# Binding a lysine- and arginine-rich surface next to an exposed strand

How do you hold on to a surface that is crowded with positive charge but also offers an open strand edge and a few greasy patches? That is the problem this site poses. The target is a putative amidase domain-containing protein from Lentilactobacillus. At the site, the strand from Asn65 to Ser68 is flanked by Arg66, Lys70, Lys73, Arg87 and Lys100, with Phe26, Ile67 and Trp90 supplying nonpolar surface. The binder is a 64-residue minibinder.

Nothing here was measured: the structures are computed, and each substitution's effect is inferred from how a structure prediction model scores the interface.

Target sequence: MDKNQRREVQYERKHYKHYDKKYPNFSGTFARGDCTNWASQDRLHAAGGMTSRDKHARKHFGSGNRISTKHSKWYCRHAKSTLFGLRKHWNYSTSWTTVKGFYKYWAGTKHRPHFVTSSFRRVMAHVRVGDVIQLHSKKDGWHHTVTVSKVAKHMVYYTSHNKNRLFAPLTKIKSLTGLAKTNKIRVIEMGI

Starting binder sequence: MVEVRVNGNPFLNNPYPTLEAAVRAVLRDSGDDDLPLEDQLALKPGESIDVEQEDGRVYRIRRR

This is the structural model for those sequences.
Amino acid sequence: MDKNQRREVQYERKHYKHYDKKYPNFSGTFARGDCTNWASQDRLHAAGGMTSRDKHARKHFGSGNRISTKHSKWYCRHAKSTLFGLRKHWNYSTSWTTVKGFYKYWAGTKHRPHFVTSSFRRVMAHVRVGDVIQLHSKKDGWHHTVTVSKVAKHMVYYTSHNKNRLFAPLTKIKSLTGLAKTNKIRVIEMGI
Amino acid sequence: MVEVRVNGNPFLNNPYPTLEAAVRAVLRDSGDDDLPLEDQLALKPGESIDVEQEDGRVYRIRRR
């Protein structure tokens, strides 16, 4: 594994179940959970920090509670205390926190190679450590984001939040049935 | 009760009885299906949040 892949795996071992307090915890939310927020943290720490463009987006974010749905922005930070020390808030883009936004940013704005398939065999033959996998079902559409953590001869392993998993075999994604069954998989080649 | 503004202009149907109703009103007005859900906003009474759109519009959702 190269330097960025080692950084990612170190971050995953540390934070797959002991969530990093520098970021929000969305585990209690019904519609989105924490899965994409986690993948964004994992990607950031694999790269050793934010790009110049991502730092610029953060600088334009003022005090107070603010969210951006712009596909050109990818950030998440703790907002400073508001006047009178009221509850602190998180400032973020939906590209950091949502399945759709992450795809729009990385595949669209950042032009990362990507593909959609129904074949687990094709996914396992193609992915590298640090790539991102998103899941589709008839019930929920594109609804889940996980990060590739290890590629072995006969198995690919992922790390995720919601559920909190470290080096889970990719075949575990097949556990749902019916309308909730994974029927499409999207790979985003993150190039870490 | 929840109040919504777009670029400083109040929505006609203010105030909304719930955060969910206010978020649905923003979805209808914006057409943006990638907006945060009400539970991700986590607004307590007295708090507000600004939501910036691709075209530069800014919605303010304020919980009374």

Each candidate below is built on the template, meaning the best design so far. The starting binder is the first template.

## The loops facing Lys100 and Arg87

The first candidate combines Asp33Ser and Lys44Arg. In the template, the binder's Asp33 forms a salt bridge with target Lys100, while Lys44 sits near target Arg87, positive beside positive.

Re: Asp33Ser plus Lys44Arg on this binder — it is predicted to bind the target more tightly, and it becomes the template. Ser33 has no steady contact with the target. Arg44 is still a like charge beside Arg87, but now packs against it. Arginine's broad, flat end group may make that stacking easier, though the pair was not separated.

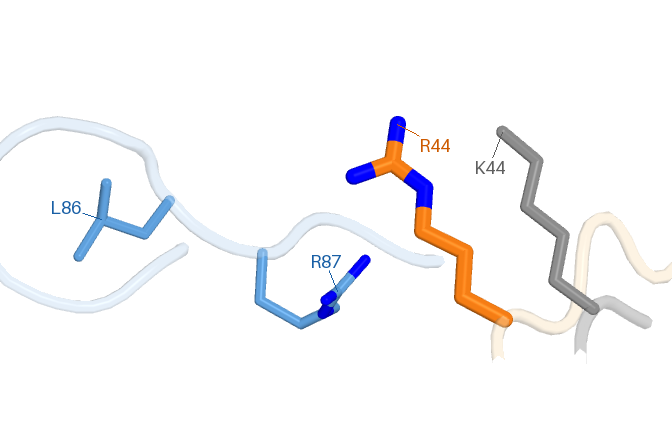
Close-up of Lys44Arg with target residues Leu86 and Arg87; the old side chain is gray, the new one orange and the target blue. Throughout, dashed lines are the polar contacts of just the one model drawn; the text counts only contacts that most of the models share.

## The strand paired with Asn65 to Thr69

Next come Glu38Lys and Glu52Pro. Glu38 is in a loop and only grazes target Phe30. Glu52 is in the binder's second strand: its backbone pairs with Ile67 and Thr69, and its side chain forms salt bridges with Lys70 and Lys73.

With Glu38Lys and Glu52Pro in place, the binder is predicted to underperform the template by a wide margin, so the template stays. The model no longer settles on a reliable arrangement of the two proteins, leaving no new contacts to read. Proline has no backbone N–H to offer a pairing strand, which may be part of the trouble.

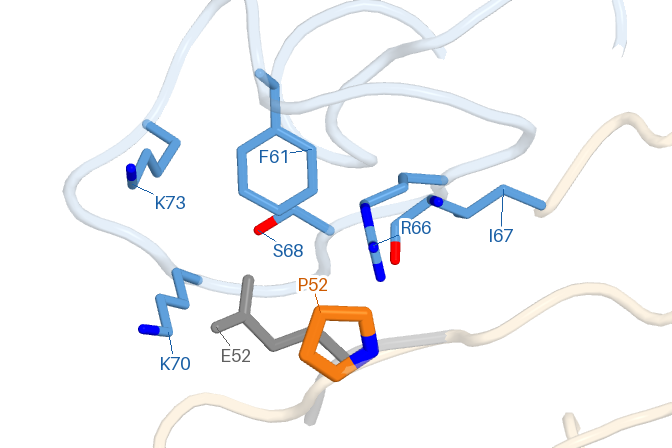
Close-up of Glu52Pro, with target residues including Ile67, Ser68, Lys70 and Lys73.

Asp50Asn is tested alone. Asp50 lies in the same strand, pairing through its backbone with Asn65 and Ile67 while its side chain forms a salt bridge with Arg66.

The Asp50Asn variant is predicted to lose affinity for the target, and it is dropped. Asn50 keeps the backbone pairing but not the salt bridge. Since asparagine is close to aspartate in size but neutral, the missing charge is the likely cause.

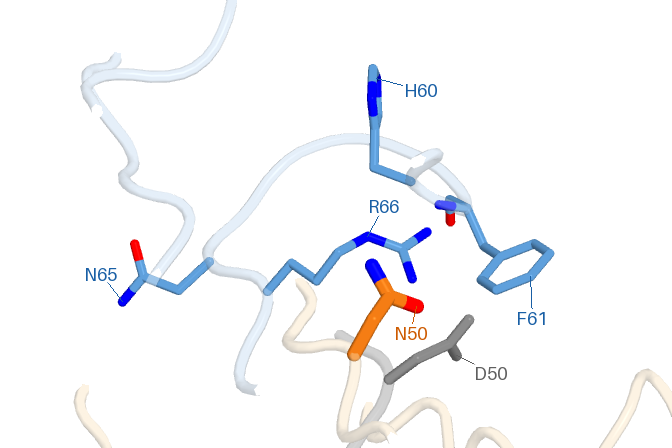
Close-up of Asp50Asn, with target residues His60, Phe61, Asn65 and Arg66.

The next candidate carries Glu20Val and Glu52His. Glu20, in the binder's helix, has no steady target contact; Glu52 has the strand pairing and lysine salt bridges already described.

With Glu20Val and Glu52His, binding is predicted to come out far weaker than for the template, which is kept. Again the predicted complex is too uncertain to interpret. Histidine cannot supply glutamate's negative charge to the lysines, a plausible reason, although Glu20Val clouds the comparison.

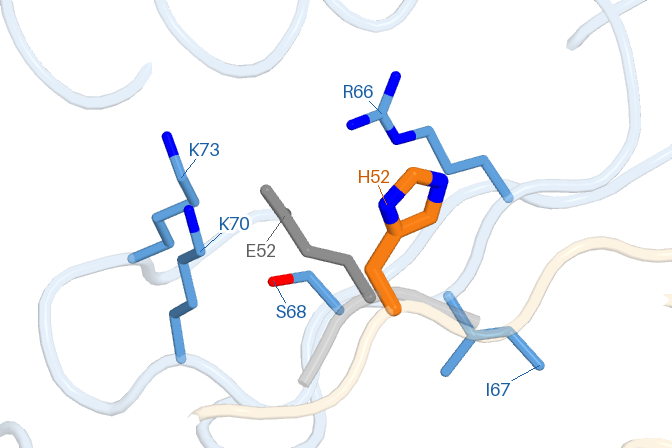
Close-up of Glu52His, with target residues Arg66, Ile67, Ser68, Lys70 and Lys73.

## Arg87 and the neighboring loop

Glu47Leu changes a residue near the start of the second strand, where Glu47 forms a salt bridge with target Arg87.

Re: Glu47Leu on this binder — it is predicted to bind the target more loosely, and the template is unchanged. Leu47 merely brushes Arg87, and the binder's Arg44 stops packing there too, while Pro36 gains packing on Thr94. Leucine has no charge to pair with arginine, which probably outweighs that gain.

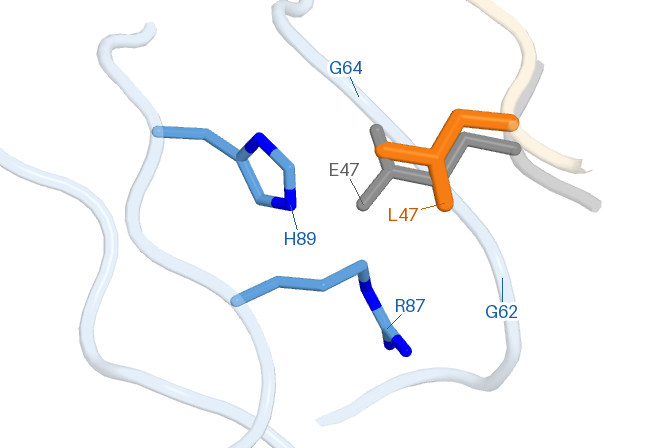
Close-up of Glu47Leu, with target residues Gly62, Gly64, Arg87 and His89.

Glu38Arg returns to the loop position that only grazes Phe30, this time with no second substitution.

With Glu38Arg in place, the binder is predicted to outperform the template and takes over that role. Arg38 makes no steady contact in this model, so the contacts do not explain the improvement.

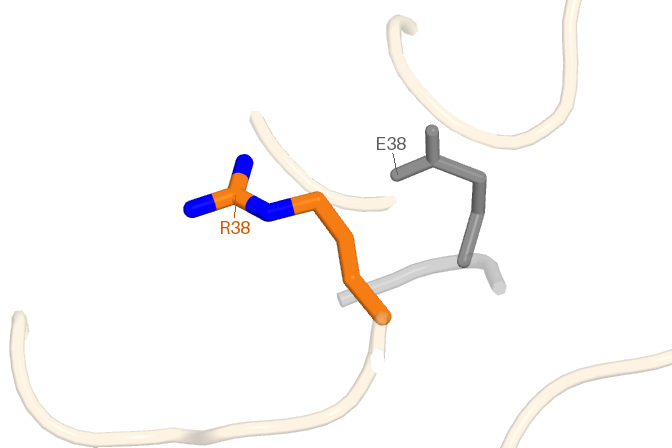
Close-up of Glu38Arg, with the old binder laid onto the new pose and no target residue close enough to be drawn.

Leu37Val and Arg60Met come together. Leu37 is in the loop and Arg60 in the third strand; neither has a steady target contact.

The Leu37Val, Arg60Met variant is predicted to lose affinity for the target, so it is not carried forward. Val37 and Met60 make no steady contact either, and Glu47 even gains packing on Arg87. The interface offers no reason for the loss.

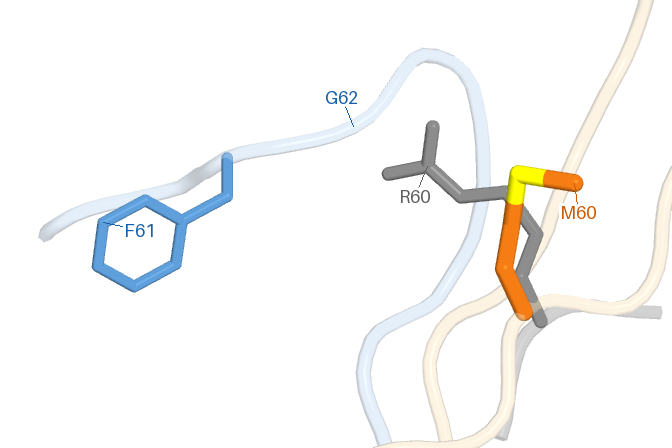
Close-up of Arg60Met, with target residues Phe61 and Gly62.

## The flanks at Lys100 and Lys70

Asp34Met and Glu54Ala alter two acidic loop residues. Asp34 packs on Lys100 and forms salt bridges with Lys100 and Lys104. Glu54 packs on Lys70, and its side chain hydrogen-bonds to the backbone of His71.

With Asp34Met and Glu54Ala, binding is predicted to come out weaker than for the template, which remains in place. Met34 still packs on Lys100 but without a salt bridge, and Ala54 hardly reaches Thr69 and Lys70. Binder Asp39 also stops packing on Arg32. Losing two negative charges beside lysines fits the result, but the share of each is unknown.

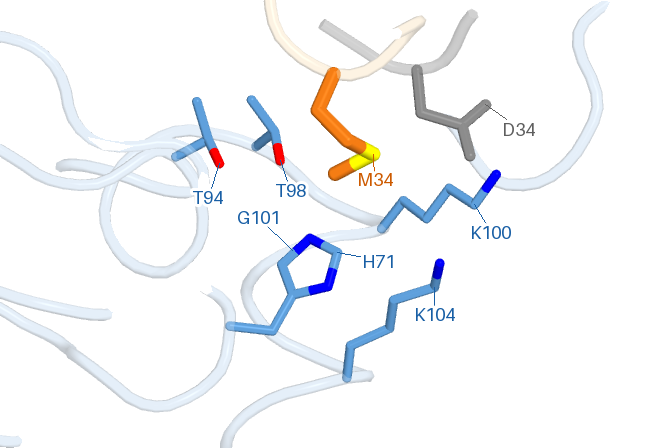
Close-up of Asp34Met, with target residues including Thr98, Lys100 and Lys104.

Glu52Arg puts a positive side chain at the strand position that pairs with Ile67 and Thr69 and forms a salt bridge with Lys70.

Re: Glu52Arg on this binder — it is predicted to bind the target far more loosely, and it is set aside. No dependable pose emerges. Arginine would place like charge next to Lys70, so repulsion is a reasonable suspect.

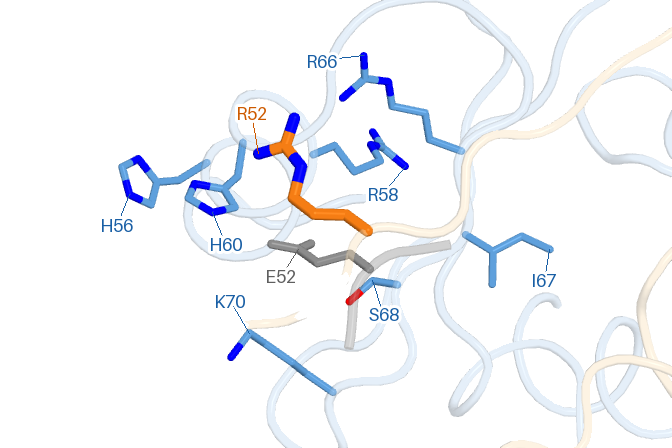
Close-up of Glu52Arg, with target residues including Arg66, Ile67, Ser68 and Lys70.

One residue along, Gln53Asn shortens a side chain that lightly touches Thr69 and Lys70.

With Gln53Asn in place, the binder is predicted to underperform the template, which stays as it was. Asn53 makes the same light touches. Elsewhere, Val51 gains packing on Ile67 and Asp39 loses its packing on Arg32. These mixed changes do not clearly account for the drop.

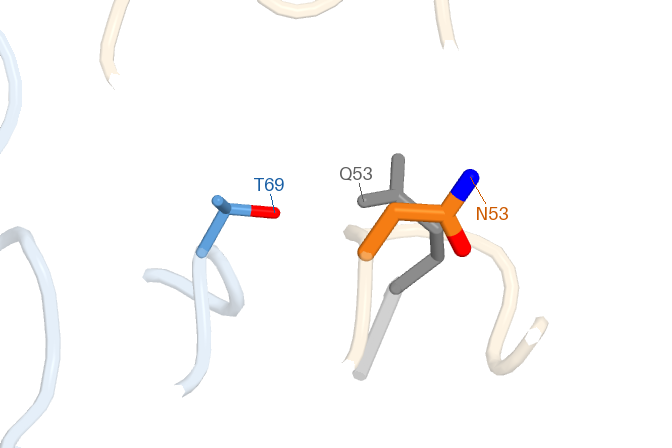
Close-up of Gln53Asn, with target residue Thr69.

Arg44Lys and Glu52Lys are combined next. Arg44 packs against Arg87 despite the like charge, and Glu52 has its strand pairing and its salt bridge with Lys70.

The Arg44Lys, Glu52Lys variant is predicted to lose a great deal of affinity for the target, and the template holds. The modelled complex loses its definition. Lysine at 52 would meet Lys70 with matching charge, a likely problem, though Arg44Lys may contribute.

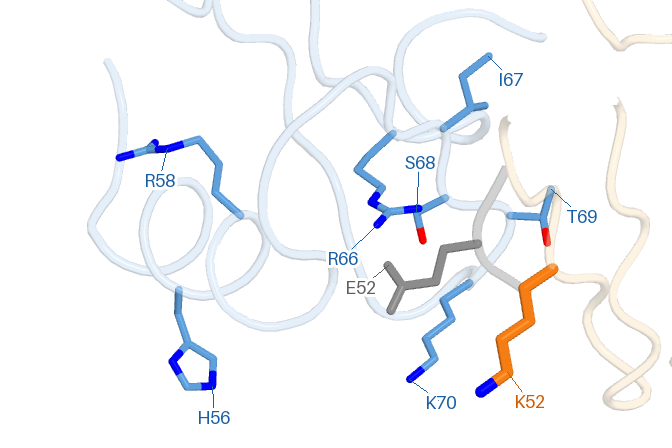
Close-up of Glu52Lys, with target residues including Arg66, Ile67, Ser68 and Lys70.

Glu54Asp and Val58Glu follow. Glu54 packs on Lys70 and hydrogen-bonds to the backbone of His71; Val58, in the third strand, lightly touches Arg66.

With Glu54Asp and Val58Glu, binding is predicted to come out about equal to the template, which is retained. Asp54 still packs on Lys70 but loses the bond to His71. Glu58 gains a salt bridge with Arg66, and Gln53 a hydrogen bond to Thr69, while Asp39 no longer packs on Arg32. Gains and losses may simply offset each other.

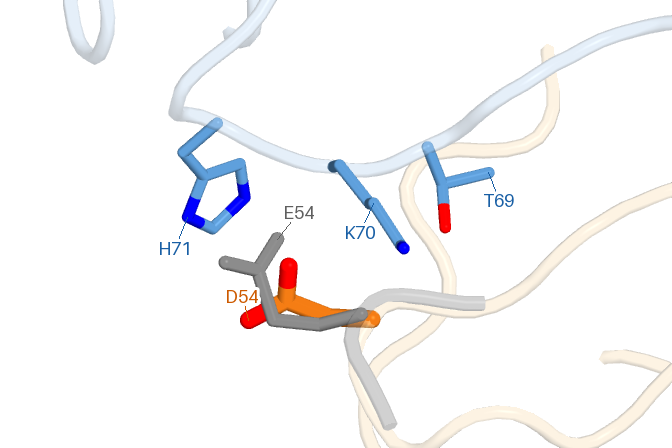
Close-up of Glu54Asp, with target residues Thr69, Lys70 and His71.

Gln40Leu and Glu52Asp form the next pair. Gln40 packs on Phe26 and hydrogen-bonds to Thr97; Glu52 keeps its usual strand and Lys70 contacts.

Re: Gln40Leu plus Glu52Asp on this binder — it is predicted to bind the target far more loosely, and it goes no further. The prediction gives no trustworthy placement. Aspartate keeps the charge but is shorter, so reach may matter at 52; Gln40Leu also removes a polar group, and the two effects cannot be separated.

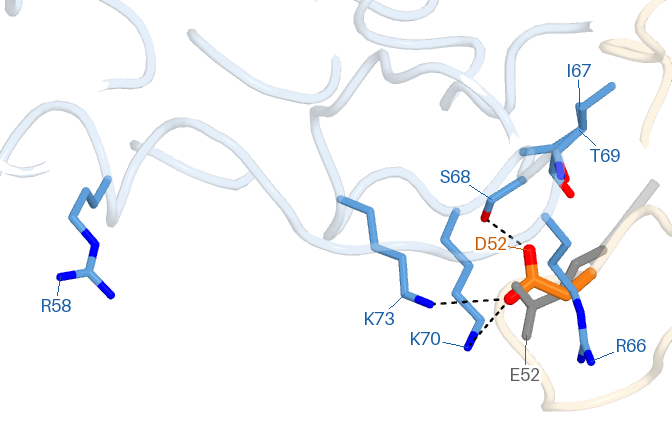
Close-up of Glu52Asp, with target residues including Arg66, Ile67, Ser68, Lys70 and Lys73.

Glu52Thr, alone, replaces the same acid with a small, neutral side chain.

With Glu52Thr in place, the binder is predicted to underperform the template severely, and the template survives. Once more the complex cannot be placed with confidence. Threonine is common in strands, but it has no charge to offer Lys70, which is the probable weakness.

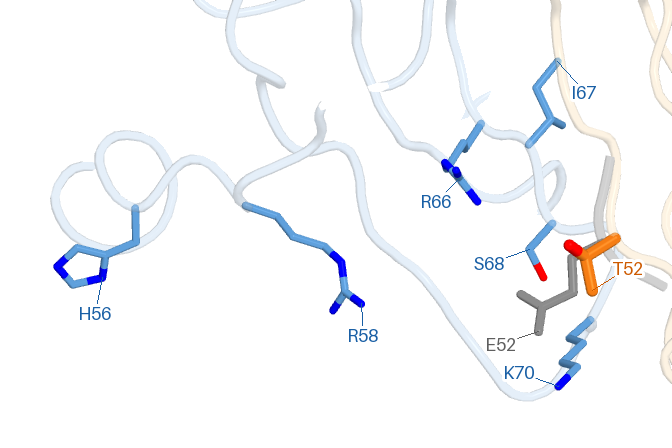
Close-up of Glu52Thr, with target residues including Arg66, Ile67, Ser68 and Lys70.

## The loop between Lys100 and Phe26

Asp34Glu and Asp39Pro change two loop acids. Asp34 packs on Lys100 and forms salt bridges with Lys100 and Lys104, while Asp39 packs on Arg32.

The Asp34Glu, Asp39Pro variant is predicted to gain a large amount of affinity for the target and becomes the template. The binder shifts on the surface. Glu34 now packs on Thr98 rather than Lys100, and Pro39 packs on Phe26 and Gly28. Leu35 gains packing on Ile67; Pro36 packs on Thr97 and makes a hydrogen bond through its backbone to Tyr92. Gln40 gives up Phe26. A nonpolar proline suits Phe26 better than a charged aspartate would, but neither substitution was tested alone.

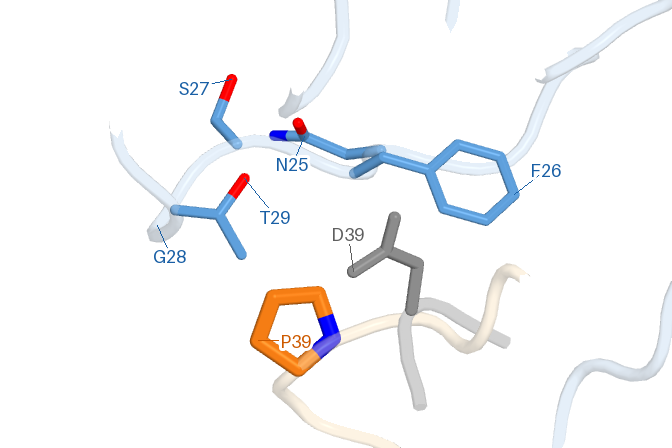
Close-up of Asp39Pro, with the old binder laid onto the new pose and target residues including Phe26, Ser27 and Gly28.

## The strand again, at Arg66, Lys70 and Lys73

Glu52Met is made in the shifted pose. There Glu52 forms salt bridges with Arg66, Lys70 and Lys73, hydrogen-bonds to Ser68 and keeps its backbone pairing with Ile67 and Thr69.

With Glu52Met, binding is predicted to come out weaker than for the template, which stands. This time the pose stays readable: Met52 keeps the backbone pairing and packs on Ser68, but all three salt bridges are gone, as is the one between binder Asp50 and Arg66. An uncharged side chain cannot replace those ion pairs, the likeliest reason for the loss.

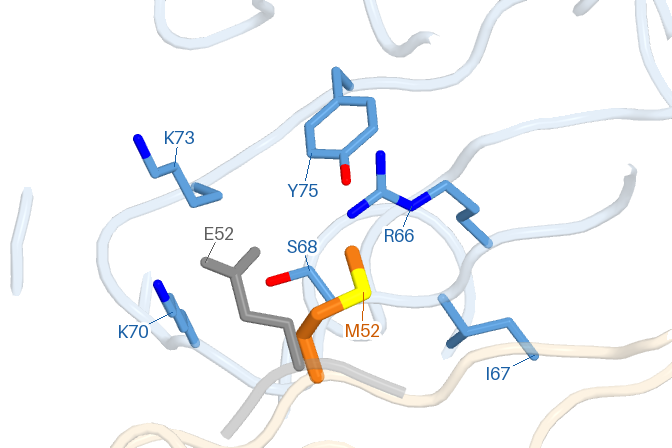
Close-up of Glu52Met, with target residues including Arg66, Ser68, Lys70 and Lys73.

## The best design and what this target wants

The overall best is the template carrying Asp33Ser, Asp34Glu, Glu38Arg, Asp39Pro and Lys44Arg. It is predicted to bind far better than the starting binder.

Best binder sequence: MVEVRVNGNPFLNNPYPTLEAAVRAVLRDSGDSELPLRPQLALRPGESIDVEQEDGRVYRIRRR

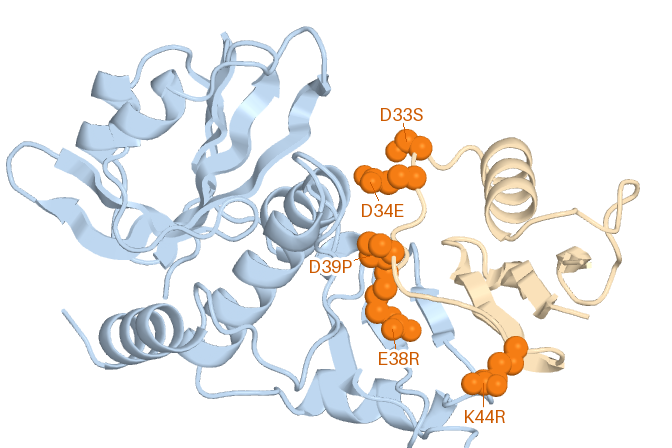
The whole final complex, with the target pale blue, the binder pale orange and the side chains that differ from the start shown as orange spheres.

The predictions favor an acidic strand against this basic surface. Position 52 is the clearest case: it wants glutamate, and every replacement tried is predicted to be worse, including the arginine, threonine and methionine tested alone. Position 50 wants aspartate for Arg66, and position 47 wants glutamate for Arg87. At 54, an acid near Lys70 looks useful, but both tests there came with a second change.

Not every acid earns its place, though. Arginine is favored at 38, and in the final model it packs on Pro24, Phe26 and Trp90. Proline at 39 and glutamate at 34 are favored as a pair, with proline against Phe26. Arginine at 44 can pack on Arg87 despite the like charge, but its benefit was never separated from that of serine at 33. Leu35 and Ile49 cover Ile67 and were never varied, so they are sensible to keep rather than proven.

What to avoid, then, is neutral or positive side chains at 52, and the loss of charge at 47 or 50. Be careful even with residues that barely meet the target: the changes at 53, and at 37 with 60, are predicted to cost affinity for reasons the contacts do not show.